User: The target is a UspA domain-containing protein from unclassified Nitrospirota.

Target sequence: MFRTILVPTDFSSCSRKAYDKAAELAVRFDGKIILMTVVDQRILDSAGRLGLGTKRTVEAAALKETKRLFTRFVKALRDRGRIREEAIVFGAPDAEIAKKAREIRADLIVMGSHGKTGPIDYVLFGSTAEKIVRMTPCPVLTVPL

Starting minibinder: MDLPPIDAELNGETFKAAIDGDKLILERPGEERIYNLDAIKKDNSPNYKKARKIARKVYKKFGKKYGLKFPR

Co-folded model of the target and the binder:
Amino acid sequence: MFRTILVPTDFSSCSRKAYDKAAELAVRFDGKIILMTVVDQRILDSAGRLGLGTKRTVEAAALKETKRLFTRFVKALRDRGRIREEAIVFGAPDAEIAKKAREIRADLIVMGSHGKTGPIDYVLFGSTAEKIVRMTPCPVLTVPL
Amino acid sequence: MDLPPIDAELNGETFKAAIDGDKLILERPGEERIYNLDAIKKDNSPNYKKARKIARKVYKKFGKKYGLKFPR
């Protein structure tokens, strides 16, 4: 039953609440958590077009900064011993989350209903959750603020 | 002291693999995975069996050099 739980995060408070729900489920069902973040490739491509570096250097800088944020986010989490894997992937968020869910044979995706910042992120994150529901082979649990 | 990474295959992709404490770190362009070796040590799913095998490979390659042993 909820034995393999995928938790996408953008390091926001909403995604922290989503993780807390996933951790509660993992404890109850003796499950494991795979925590992932997707760095939107469109943002990286835009930085390259603006001349902020080569593709290689832009990606390296993004990975380095994302590693820092991920480490800080994880340090504050409960039940960290249930986290089996932490993953950073570049790509389209909806596509990469669905791909990861298939790869690990996730039983459940638990994600926040809101993104990093106010109403704009809320709209964008909701669109991603809607796309994931259509693409994924498993149930999706969305957690509100 | 960091150990030099080795090449390892996972799901048809080549990663640079290294051990840092109780973590196995796999990295390639546009992707990083960090496995908690204690959390997966009894997990018999194919992906985590492969991860443990990769970790053993890293440890065996450098454990001899530094006089370290990897338990079974």

Advisor: All structures and outcomes here are computed rather than measured, so every statement about binding is a prediction.

User: Binder N36, on strand 4, forms a backbone hydrogen bond with target R84. What does N36→L do?

Advisor: It underperforms the starting design in silico by a wide margin, with no reliable placement on the target. Leucine can make the same backbone bond, so that contact alone doesn't explain the loss.

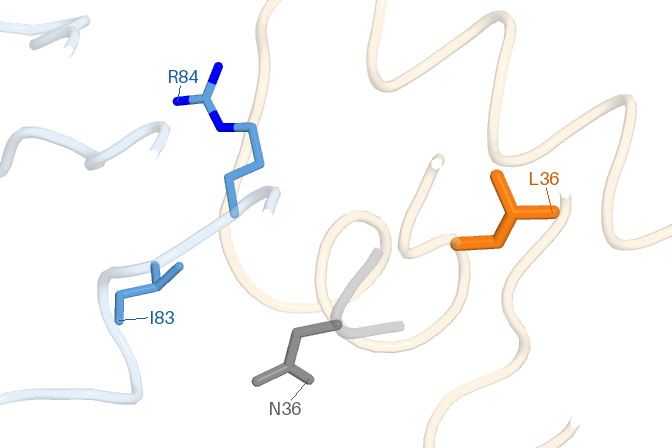
N36→L laid onto the earlier pose near target I83 and R84, with the old side chain gray, the new one orange and target residues blue. Dashes in these pictures mark polar contacts in a single prediction; the text follows the consensus of the predictions, so the two can differ.

User: And G30→R? This binder loop glycine pairs its backbone with target F90.

Advisor: The mutant greatly outperforms the start in silico and becomes the best design so far. Arginine keeps the pairing, rests against target F90 and E59, forms a salt bridge with E59 and hydrogen-bonds to Q41. Its long, positive side chain probably exploits a patch glycine cannot reach.

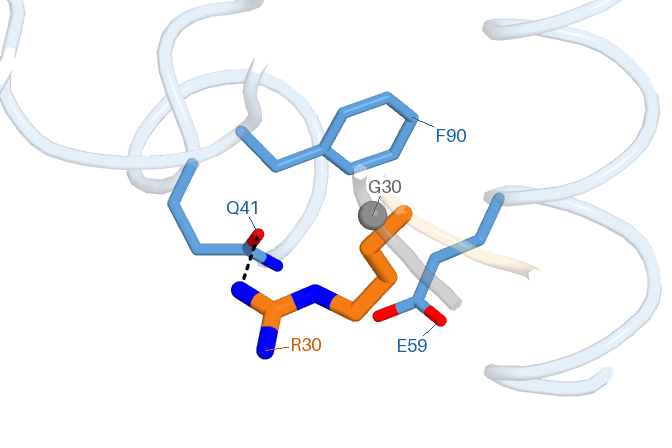
G30→R with target Q41, E59 and F90.

User: What about N36→I, at the binder's backbone link to target R84?

Advisor: It heavily underperforms the best design so far in silico, and its pose is uncertain. With both hydrophobic replacements failing, asparagine's polarity or backbone preferences may matter here.

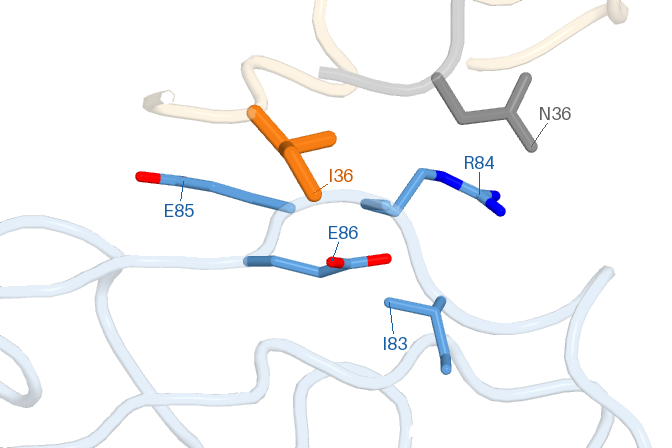
N36→I laid onto the earlier pose near target I83, R84, E85 and E86.

User: Next come R28→G and Y35→P. Binder R28 grazes target L63, and Y35 lies against target E85.

Advisor: This pair underperforms severely in silico and yields no dependable pose. Proline lacks a backbone NH and could disrupt strand 4, though the glycine may contribute too.

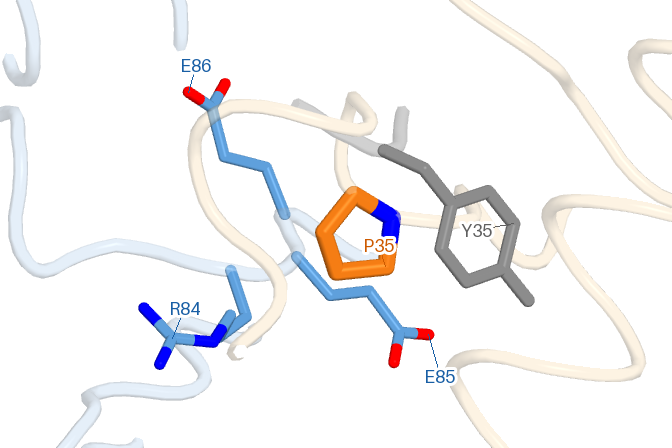
Y35→P laid onto the earlier pose near target R84, E85 and E86.

User: What of P29→L, R30→P, E32→K and R33→A together? Binder P29 brushes target L63, and R30 holds target Q41, E59 and F90. Binder E32 and R33 form salt bridges with target K67 and E103, respectively.

Advisor: In silico the mutant underperforms by far, with no trustworthy placement. Removing those salt bridges and putting a lysine near target K67 are plausible causes, but no edit can be singled out.

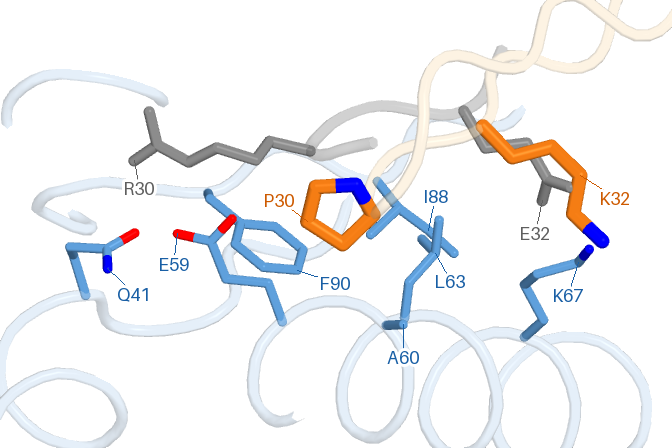
E32→K and R30→P laid onto the earlier pose near target Q41, E59, K67, I88 and F90.

User: How about T14→K, E32→V, P46→K and N47→E? Binder T14 and P46 have no stable target contacts. E32 touches target K67 and I88, and N47 hydrogen-bonds to the backbone of target E103.

Advisor: It roughly matches the best design so far in silico and is not kept. V32 trades the salt bridge for contact with target L63, still pairing with I88. Binder K23 gains a salt bridge to target E86, but E47 sits near the like charges of target E85 and E103. Gains and losses may cancel.

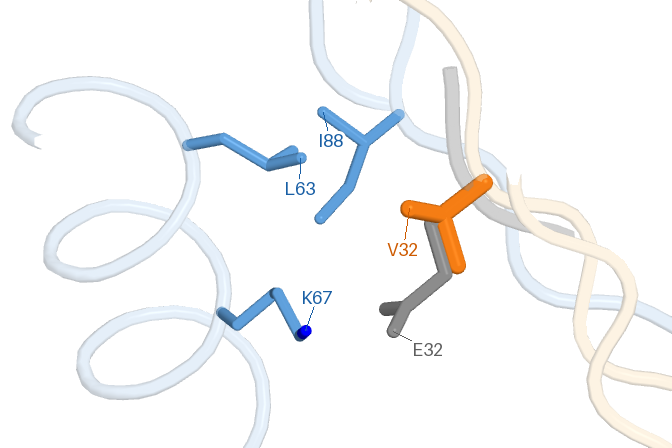
E32→V with target L63, K67 and I88.

User: Binder S45, in a loop, has no lasting target contact. What happens with S45→N?

Advisor: It outperforms in silico and joins R30 in the best design so far. Asparagine hydrogen-bonds to the backbone of target I104, probably because its amide reaches farther than serine's hydroxyl.

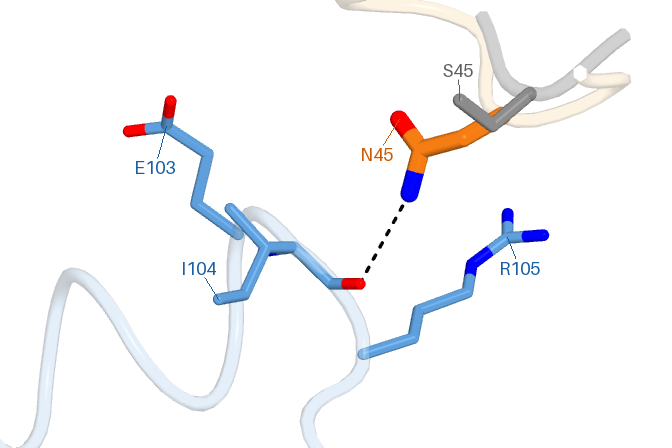
S45→N with target E103, I104 and R105.

User: And P29→E, where the binder's proline lightly touches target L63 and F90?

Advisor: That mutant underperforms in silico. The glutamate lies near target E59, and binder A39 loses a backbone hydrogen bond to target R84. Charge repulsion or a looser loop could be responsible.

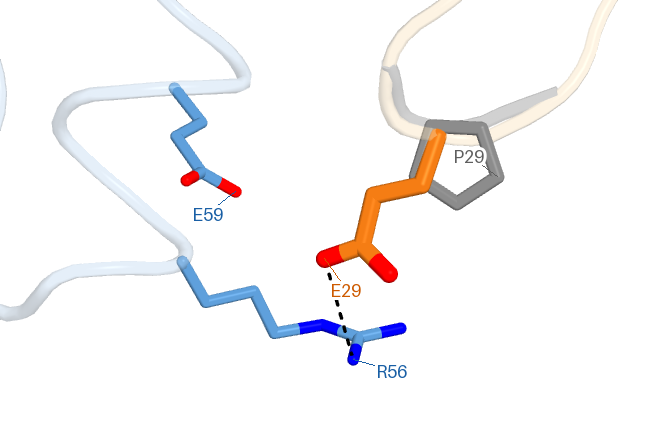
P29→E with target R56 and E59.

User: Consider E32→L, R33→Y, N45→Y and P46→Q. Binder E32 and R33 bridge to target K67 and E103, N45 bonds to the backbone of target I104, and P46 skims target R105.

Advisor: Together they underperform sharply in silico. L32 still touches target K67 and I88, Y33 meets target A87 and V89, and Y45 meets target R84, E103 and I104, while Q46 makes no stable contact. The salt bridges and the N45 hydrogen bond are gone, and packing apparently cannot replace them.

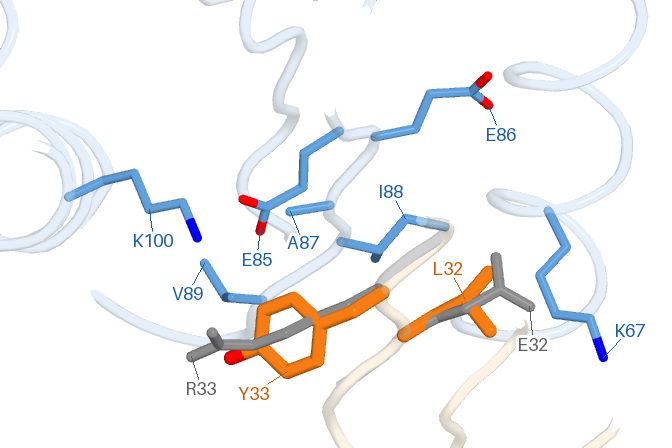
E32→L and R33→Y with target K67, A87, I88, V89 and K100.

User: What about E32→I, R33→M, I34→E and I40→V? Besides the salt bridges from binder E32 and R33, these involve binder I34, backbone-paired with target E86, and I40, resting on target R84.

Advisor: The result underperforms by a large margin in silico. I32 touches target L63 and K67, M33 touches target E85, and V40 stays on R84. Binder E34 keeps its pairing but brings negative charge beside target E86. That repulsion and the lost salt bridges may share the blame.

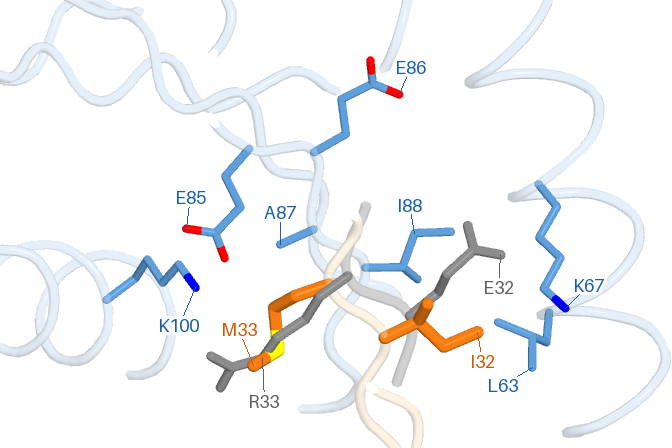
E32→I and R33→M with target L63, K67, E85, I88 and K100.

User: Suppose P29→E comes with Y35→H. Binder P29 grazes target L63 and F90, and Y35 leans on target E85.

Advisor: This mutant underperforms in silico. H35 keeps the E85 contact, but E29 again sits near target E59, and binder R30 loses its backbone pairing with target F90. Since P29→E loses ground alone, histidine need not be the cause.

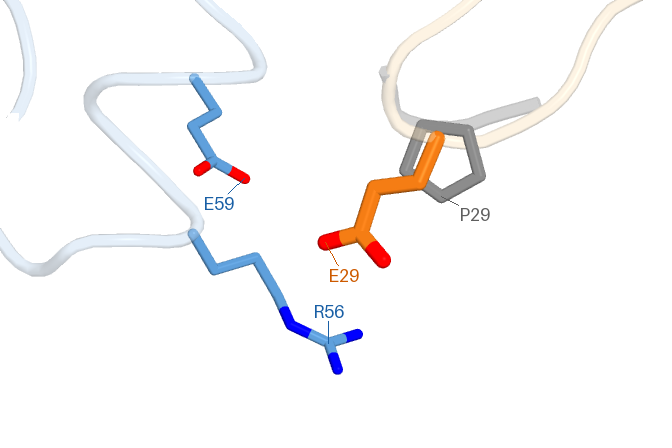
P29→E with target R56 and E59.

User: Now E32→V, Y35→F, N47→Y and A55→G. Binder E32 contacts target K67 and I88, Y35 target E85, and N47 target E103, while A55 has no regular partner.

Advisor: The combination outperforms in silico, so all four edits enter the best design so far. V32 nestles against target L63 and I88, F35 stays on E85, and G55 remains uninvolved. Y47 hydrogen-bonds to target E85 and K100 and lies against E85, E103 and I104. A ring with a polar tip seems suited to this mixed surface, although its effect isn't isolated.

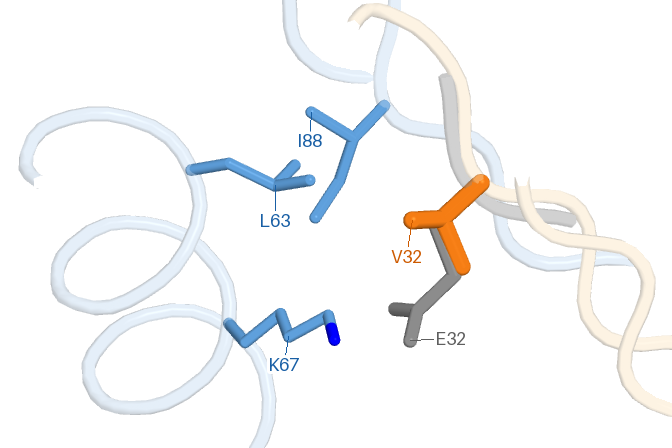
E32→V with target L63, K67 and I88.

User: What follows from E31→Y, F35→E, D43→E and Y48→L? Binder E31 touches target V89, F35 touches target E85, and D43 bridges to target R84. Y48 contacts target R84, E85 and I104.

Advisor: It drastically underperforms in silico and has no convincing pose. Placing an acid by target E85 while removing aromatic rings there could explain it, but the edits can't be separated.

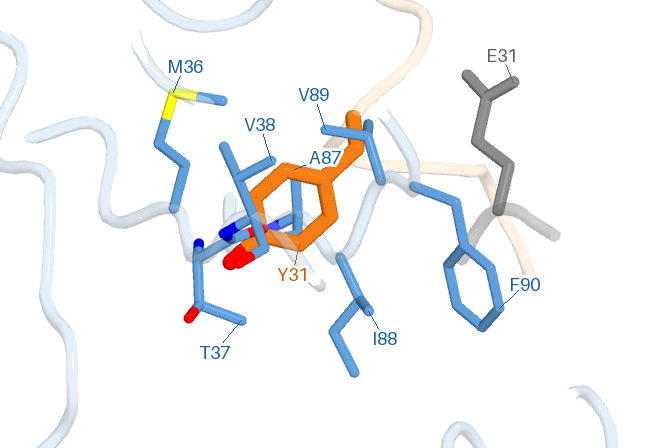
E31→Y laid onto the earlier pose near target A87, I88, V89 and F90.

User: And Y48→N alone? That binder helix tyrosine lies against target R84, E85 and I104 and hydrogen-bonds to E85.

Advisor: On its own, the edit underperforms in silico. Asparagine touches and hydrogen-bonds to R84 but loses E85 and I104, suggesting that tyrosine's size and reach matter.

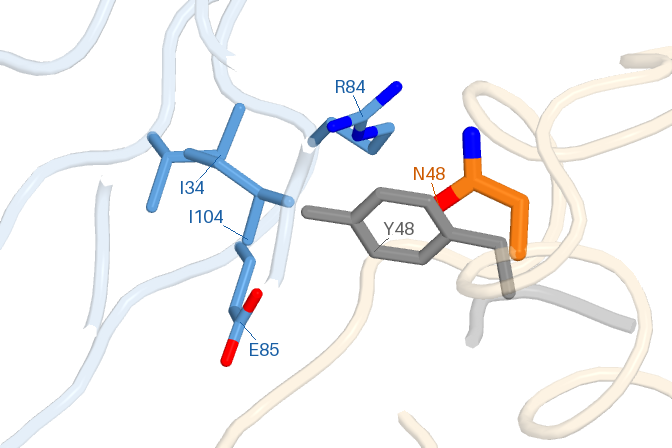
Y48→N with target I34, R84, E85 and I104.

User: Binder L10, on strand 1, makes no persistent target contact. How does L10→F fare?

Advisor: It comes out about level with the best design so far in silico and is not carried forward. Phenylalanine also stays off the target, and contacts elsewhere shift without a clear net effect.

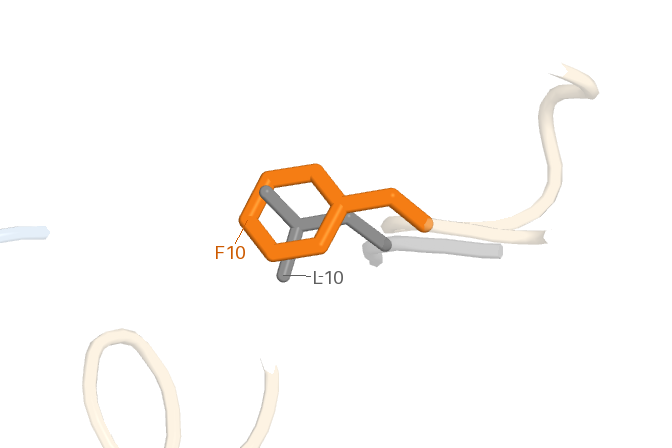
L10→F, with no target residue close enough to draw.

User: What about P5→S and E13→K? Neither binder residue has a consistent target contact.

Advisor: The pair outperforms in silico and is kept. S5 stays off the target, and K13 lies near the like charge of target K99. Elsewhere, binder V32 gains contact with target K67, and N45 with target R105 and the E103 backbone. The edited residues' own contacts don't explain the gain.

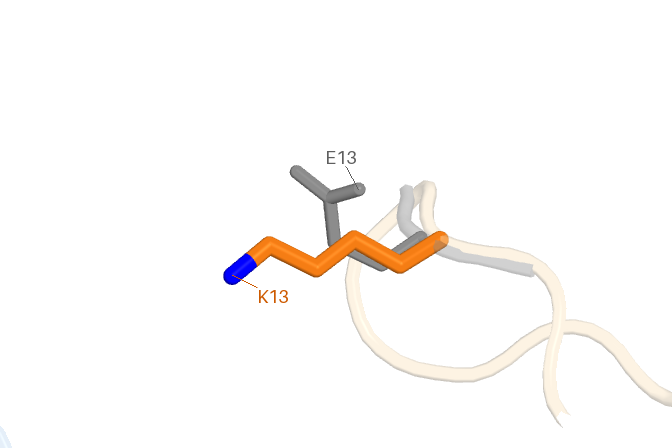
E13→K, with no target residue close enough to draw.

User: Which design is best overall, and what does this target want?

Advisor: The best carries P5→S, E13→K, G30→R, E32→V, Y35→F, S45→N, N47→Y and A55→G. It far outperforms the start in silico, with a confidently predicted interface.

Final sequence: MDLPSIDAELNGKTFKAAIDGDKLILERPREVRIFNLDAIKKDNNPYYKKARKIGRKVYKKFGKKYGLKFPR

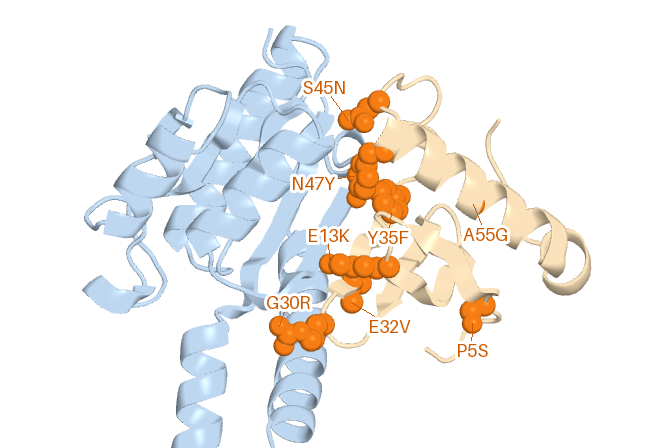
The final complex, with the target pale blue, the binder pale orange and side chains that differ from the start as orange spheres.

The predictions favor a binder whose positions 30 to 36 pair backbones with the target's R84 to F90 stretch. Arginine at binder 30, facing target Q41, E59 and F90, is the clearest gain. Asparagine is favored at 36, and at 45, where it reaches the backbone of target I104. Tyrosine at 48 suits target R84, E85 and I104.

With less certainty, since they changed only alongside other edits, the predictions favor valine at binder 32 against target L63 and I88, arginine at 33 for target E103, an aromatic ring at 35, aspartate at 43 for target R84, and tyrosine at 47 by target E85 and K100.

They argue against leucine or isoleucine at binder 36, asparagine at 48 and glutamate at 29 near target E59. More tentatively, they disfavor prolines in the pairing stretch and new acids beside target E85 and E86.